# Minibinder design against a HicA family toxin

The target is a type II toxin-antitoxin system HicA family toxin from a Nitrospirota bacterium.

Target sequence: MAKLRDLLAFLRAKGWSEYRHENGSHRVWGHPDGRQITIAIHPGKEIDRPTLAKILKQAGYSLKEFWNR

Starting binder: SKEIKSLKKEFIKVIKDDLKKNGLKKLAKEIKKEFEKKAKGVKSASEALKLFTKIWAKVFSKLTSKAKDTIFSIMRKLRRMMS

Co-folded model of the target and the binder:
């Protein structure tokens, strides 16, 4: 389990930032190297491990890198 | 190649124009000067991708979403040229 804000802080430290809203709770994040990912934002919710792993994998990182931050 | 030269021009024009529209005229001038100096002699898609990534990262959070969309399109074109 992880807090959404910790995931977002990790991504920002790696050079990612949000740049576009999509429908509903979806936000598009981009990296200057040209990659994009979409993250579903659910305020006040913790992120379960499978969802966290999926988002990190899409961004090119491992759970280990996240936990060793 | 003519495509790389065109993409260099488009990349820096989009960044410069967007920063100026948002009141960041000094930053626009500084980033354009740095880009033009470093872009001299860049001829391959691989070199351009590396340079554009470094330059764009410096202003990424300050650009509008529309400008970011255009630059993402440029980066995709560069990646296709590498394959």
């Amino acid at each position: 389990m992880a807090k959404l804000r910790d995931l977002l802080a990790f991504l920002r430290a790696k050079g990612w930032s949000e740049y576009r809203h999509e429908n509903g709770s979806h936000r598009v994040w981009g990296h200057p190297d040209g990659r994009q990912i979409t993250i579903a934002i659910h305020p006040g919710k913790e992120i379960d491990r499978p969802t966290l792993a999926k988002i990190l994998k899409q961004a090119g990182y491992s759970l280990k890198e996240f936990w060793n931050r | 190649s003519k495509e790389i030269k065109s993409l260099k021009k488009e990349f820096i024009k989009v960044i410069k124009d967007d920063l100026k529209k948002n009141g960041l005229k000094k930053l626009a001038k500084e980033i354009k000067k740095e880009f033009e100096k470093k872009a001299k002699g860049v001829k391959s898609a691989s070199e351009a991708l590396k340079l554009f990534t470094k330059i764009w990262a410096k202003v990424f959070s300050k650009l509008t979403s529309k400008a970011k969309d255009t630059i993402f399109s440029i980066m995709r074109k560069l990646r296709r040229m590498m394959s």

All structures and binding outcomes here are computer predictions, not measurements.

## Binder helices 3 and 4

The first candidate carries W56E/K68Y, in binder helices 3 and 4 respectively. Its predicted affinity is lower than that of the starting design, which remains the reference, the best design so far on which each candidate is built. The pair trades a large aromatic side chain for an acid and a lysine for an aromatic ring. Neither design has a reliable placement on the target, so contacts cannot explain the drop.

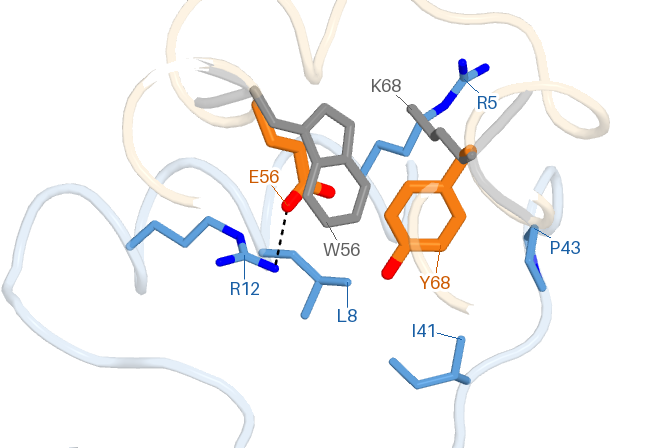
W56E/K68Y near target Arg5, Leu8, Arg12, Ile41 and Pro43, with the old binder laid onto the new pose, old side chains in gray, new ones in orange and target residues in blue. Only one of the repeated predictions is pictured each time, with dashes for its possible hydrogen bonds; the text goes by what most predictions agree on, which may be fewer bonds.

F60K, in helix 3, lowers predicted affinity and is dropped. A flexible, charged side chain replaces a hydrophobic ring. Losing nonpolar surface may be the cost, but the binding mode is uncertain both before and after.

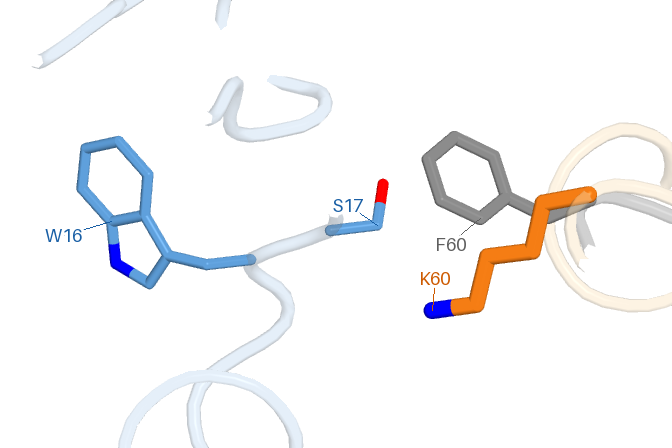
F60K with target Trp16 and Ser17, the old binder overlaid on the new pose.

With F60H at the same position, predicted affinity is also lower than the reference's. Histidine keeps a flat ring, though a smaller and more polar one. The binder still finds no definite position that would explain the result, and Phe60 stays.

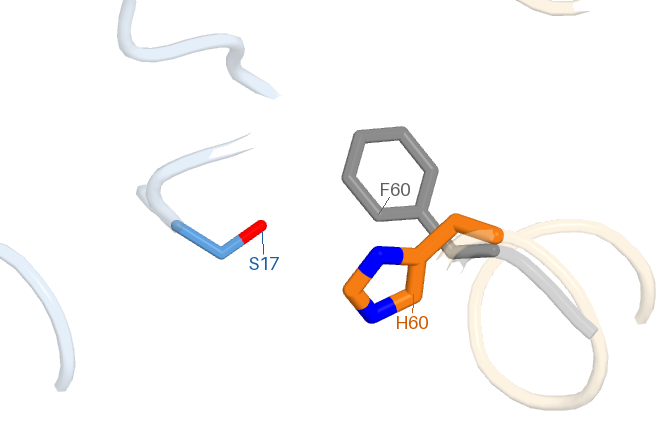
F60H with target Ser17, the old binder overlaid on the new pose.

The helix 4 pair K68R/F72T gives lower predicted affinity and is not kept. It preserves the positive charge at 68 and replaces the ring at 72 with a small polar side chain. With no dependable structure and both changes made together, the cause remains open.

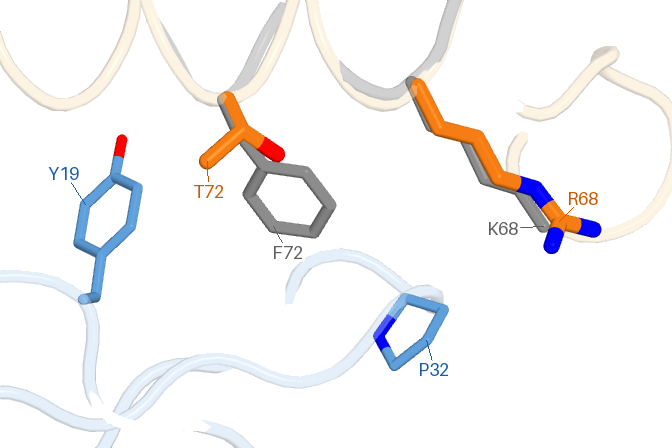
K68R/F72T with target Tyr19 and Pro32, the old binder superimposed on the new pose.

K68L raises predicted affinity and becomes the reference. The binder now settles into a well-defined pose, with its Leu68 against target Tyr19. Leucine can cover an aromatic ring without burying a charge, which probably suits this spot better than lysine does. In the same pose, binder Trp56 and Phe60 both lie against target Pro32.

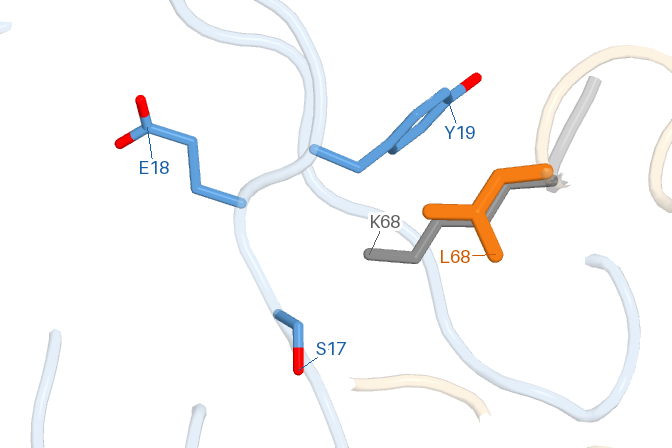
K68L with target Ser17, Glu18 and Tyr19.

## The surface around target Ser17 and Pro32

Predicted affinity falls with F60Y, so the reference is unchanged. Binder Phe60 rests on target Ser17, Gly30, His31 and Pro32, whereas the tyrosine variant cannot be placed with confidence. The only addition is a hydroxyl, which this version of the interface apparently does not accommodate.

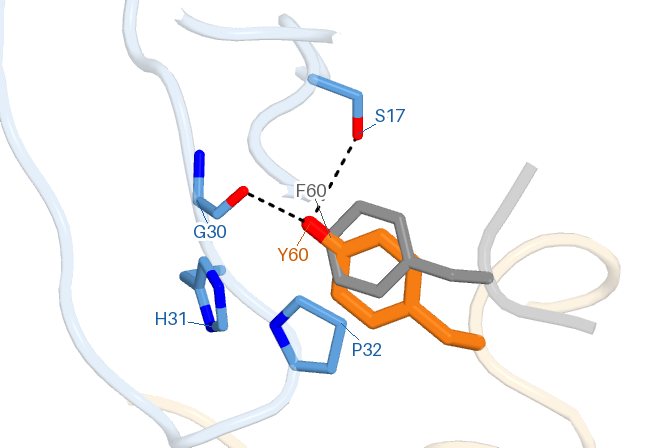
F60Y with target Ser17, Gly30, His31 and Pro32.

For W56F/F60Y, predicted affinity is higher, and both substitutions are carried forward. Binder Trp56 touches target Pro32 and hydrogen-bonds to its backbone; Phe56 gives up that bond and lies across Pro32 and Gly34. Binder Tyr60 keeps the packing on target Gly30, His31 and Pro32 while adding hydrogen bonds to Ser17 and the Gly30 backbone. Elsewhere, binder Ser65 gains contact with target Arg20 and binder Phe72 with target Arg35, while binder Thr53 and Ala57 ease away from Pro32.

Since F60Y is unfavorable alongside Trp56, its value depends on its neighbor one helical turn away. The smaller ring at 56 may let the helices shift so that the hydroxyl meets its partners. What W56F would do alone is untested.

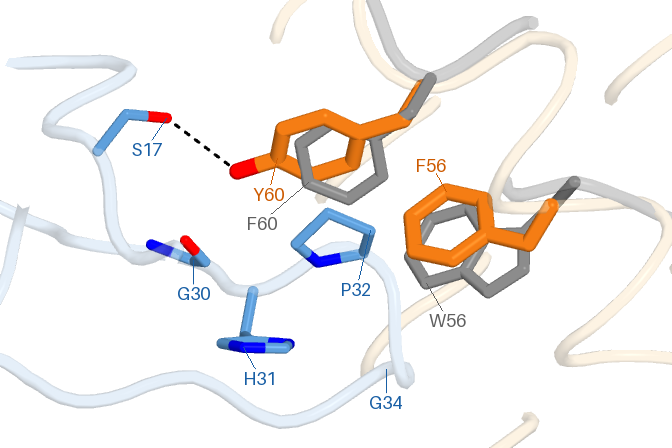
W56F/F60Y with target Ser17, Gly30, His31, Pro32 and Gly34, the old binder laid onto the new pose.

Y60K makes predicted affinity much lower and is discarded. The ring packing and hydrogen bonds of binder Tyr60 give way to a complex with no clear arrangement. Lysine can donate hydrogen bonds, but it presumably cannot replace a rigid ring that both covers the target surface and holds a polar group in place.

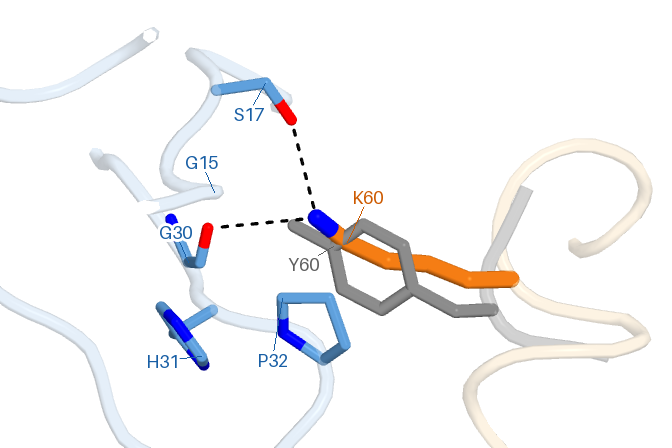
Y60K with target Gly15, Ser17, Gly30, His31 and Pro32.

## Target Tyr19, Arg20 and the Pro32–Asp33 loop

S65P, in helix 4, yields higher predicted affinity and joins the reference. Binder Pro65 sits against target Tyr19 and Arg20, just as Ser65 does, so no new partner accounts for the gain. Proline offers more nonpolar surface and restricts the backbone, which is often well tolerated near the start of a helix. Either property could help here.

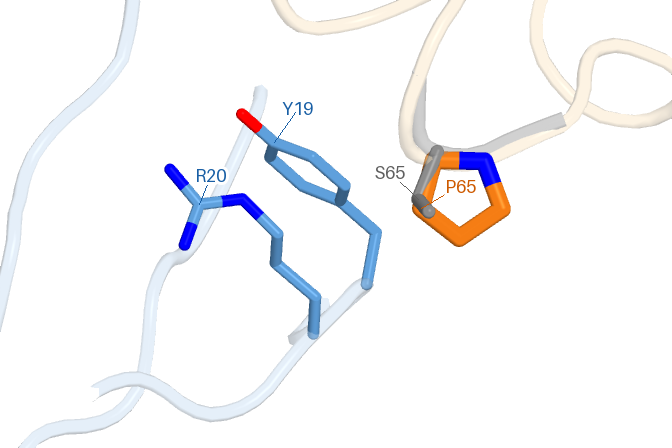
S65P with target Tyr19 and Arg20.

The next candidate, A57F/Y60L in helix 3, has far lower predicted affinity and is set aside. In the reference, binder Ala57 only grazes target Pro32, while Tyr60 is hydrogen-bonded to target Ser17 and Gly30. The variant has no trustworthy pose. Leucine cannot make those bonds, and phenylalanine at 57 might crowd the loop, but these effects cannot be separated.

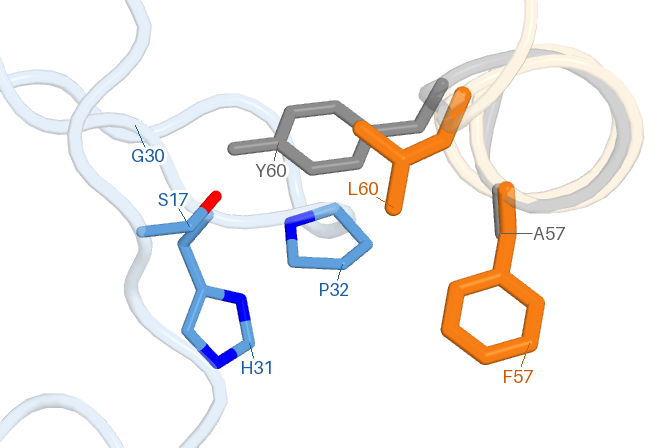
A57F/Y60L with target Ser17, Gly30, His31 and Pro32, the variant laid onto the earlier design's pose.

Predicted affinity rises with T53I, also in helix 3, and this candidate becomes the reference. Both the old and new side chains lie against target Asp33. Isoleucine is branched like threonine but larger and nonpolar, so it may fit more closely against the loop. The gain comes even though binder Arg79 now sits near target Arg35, a potentially repulsive pairing of positive charges.

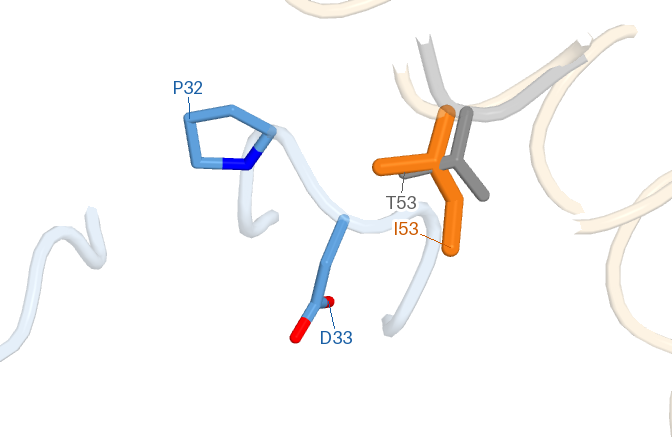
T53I with target Pro32 and Asp33.

A57K leaves predicted affinity about the same, and the reference keeps Ala57. The longer lysine makes fuller contact with target Pro32, but the hydrogen bond from binder Arg76 to target Gln36 disappears. The local gain and the more distant loss may cancel.

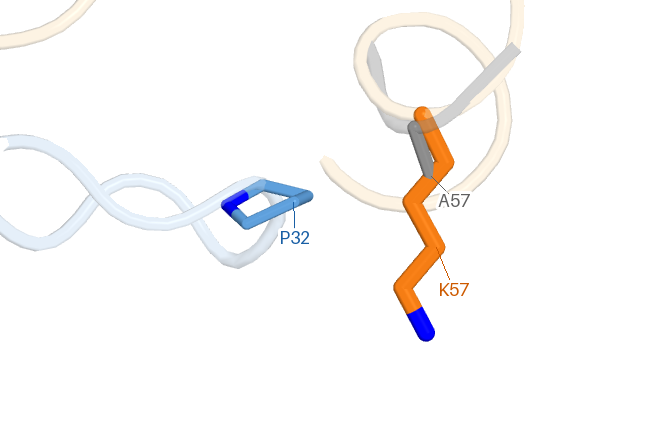
A57K with target Pro32.

With F56Y, predicted affinity is much lower, so Phe56 is retained. Binder Tyr56 still covers target Pro32 and Gly34, and it also touches His31 and hydrogen-bonds to that residue's backbone. However, binder Tyr60 loses its hydrogen bonds to target Ser17 and Gly30, along with its packing on Gly30. The new hydroxyl seems to be satisfied at the expense of a more valuable arrangement next door, a further sign that positions 56 and 60 are coupled.

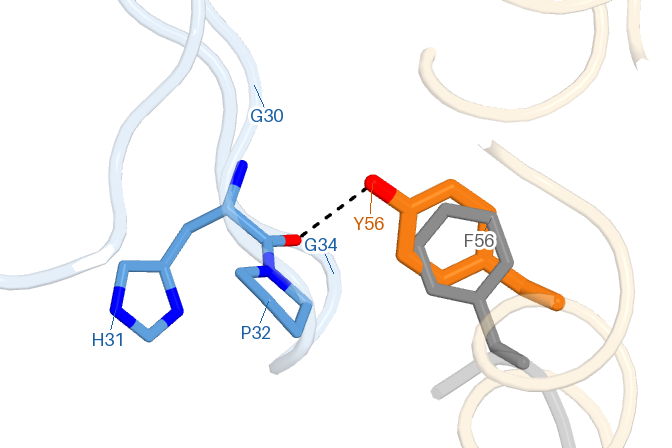
F56Y with target Gly30, His31, Pro32 and Gly34.

## The target strands at Arg20 and Gly34

Y60L/M75R, spanning helices 3 and 4, sends predicted affinity far lower and is not adopted. In the reference, binder Met75 lies over target Gly34 and Tyr60 bonds to target Ser17 and Gly30; the variant's position is unresolved. Leucine removes the ring and hydroxyl at 60, while arginine puts a charge at a packing contact. Both candidates containing Y60L fare badly, which casts suspicion on it, although neither tests it alone.

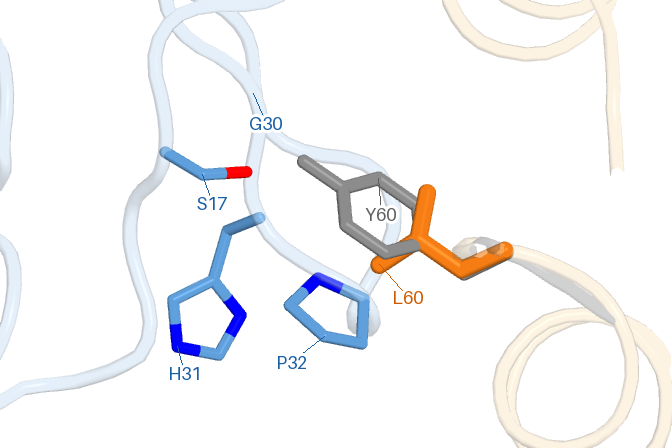
Y60L with target Ser17, Gly30, His31 and Pro32, the variant overlaid on the earlier design's pose.

P65R lowers predicted affinity sharply, and Pro65 stays. Binder Arg65 still reaches target Tyr19 but lacks proline's contact with Arg20. Repulsion between the arginines is a plausible cause, as is the loss of proline's compact shape and backbone restraint.

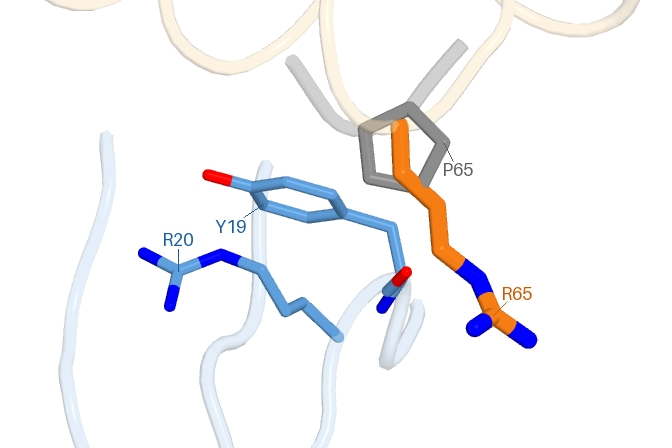
P65R with target Tyr19 and Arg20.

The candidate I15V/F56M is lower in predicted affinity and is dropped. Binder position 15, in helix 1, has no persistent contact with the target as either residue. Met56 keeps the contact with target Pro32 but not with Gly34. Binder Phe72 also leaves target Arg35, and binder Arg79 loses its hydrogen bond to the Gly34 backbone while moving clear of Arg35. These changes suggest that a flexible chain at 56 supports the interface less well than phenylalanine, though an effect of I15V on the binder's own fold cannot be excluded.

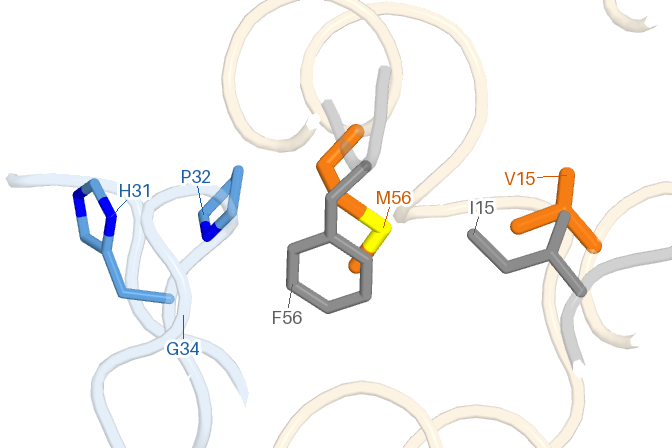
I15V/F56M with target His31, Pro32 and Gly34.

L49H/M75F, in helices 3 and 4, brings higher predicted affinity, and both substitutions are kept. Binder Leu49 makes no lasting target contact, and His49 only brushes target Asp33. Binder Phe75 takes over from methionine on target Gly34, where the lack of a side chain leaves backbone accessible to a flat ring. Binder Arg79 loses a hydrogen bond to the Asp33 backbone but is no longer close to the positive charge of target Arg35. Better packing and less repulsion may both contribute, and neither substitution can be credited alone.

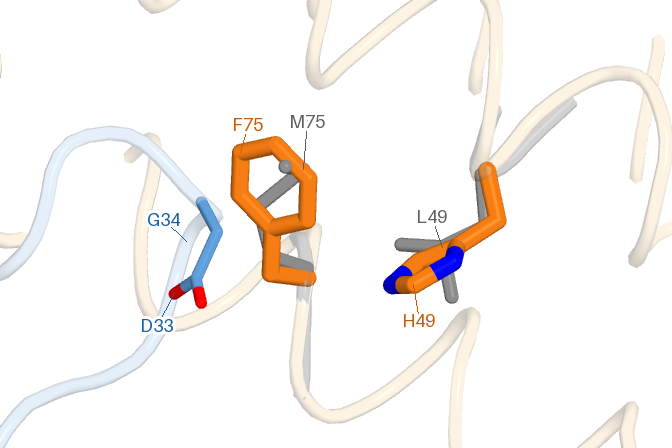
L49H/M75F with target Asp33 and Gly34.

## The whole interface

This last candidate is the best design overall. It carries L49H/T53I/W56F/F60Y/S65P/K68L/M75F relative to the starting binder, with far higher predicted affinity and a confidently modelled interface.

Final binder: SKEIKSLKKEFIKVIKDDLKKNGLKKLAKEIKKEFEKKAKGVKSASEAHKLFIKIFAKVYSKLTPKALDTIFSIFRKLRRMMS

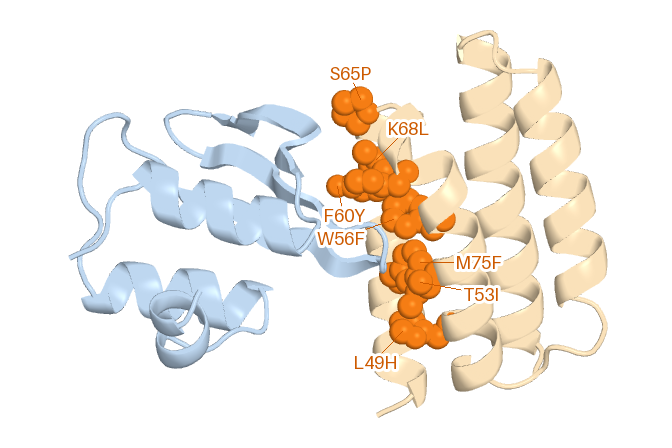
The final complex, with the target in pale blue, the binder in pale orange and the side chains that differ from the start as orange spheres.

## What the target wants from a binder

The predictions favor a pair of helices laid over the target's strands and its Pro32–Asp33 loop. On binder helix 3, they favor Phe56 and Tyr60 together: a plain aromatic ring over target Pro32 and Gly34, beside a ring whose hydroxyl reaches target Ser17 and the Gly30 backbone. Nonpolar isoleucine is preferred to threonine at 53, against target Asp33.

On helix 4, the favored side chains are compact and nonpolar at 65 and 68, with Pro65 on target Tyr19 and Arg20 and Leu68 on Tyr19. Binder Phe75 covers target Gly34, though its benefit is seen only together with His49. Binder Phe72 spreads across target Tyr19, Gly30, Gly34, Arg35 and Gln36. Polar residues complete this face: binder Asp69 hydrogen-bonds to target Tyr19 and forms a salt bridge with Arg20, while binder Arg76 and Arg79 bond to target Gln36 and the Gly34 backbone respectively. Positions 69, 72, 76 and 79 are never varied alone, so the case for them rests on their modelled contacts.

The predictions disfavor lysine or histidine at 60, and probably leucine too, as well as Tyr60 paired with tryptophan or tyrosine at 56. They also disfavor arginine at 65, next to target Arg20, and show no benefit from lysine at 57. An added contact appears worth having only if it leaves the hydrogen bonds of binder Tyr60 intact.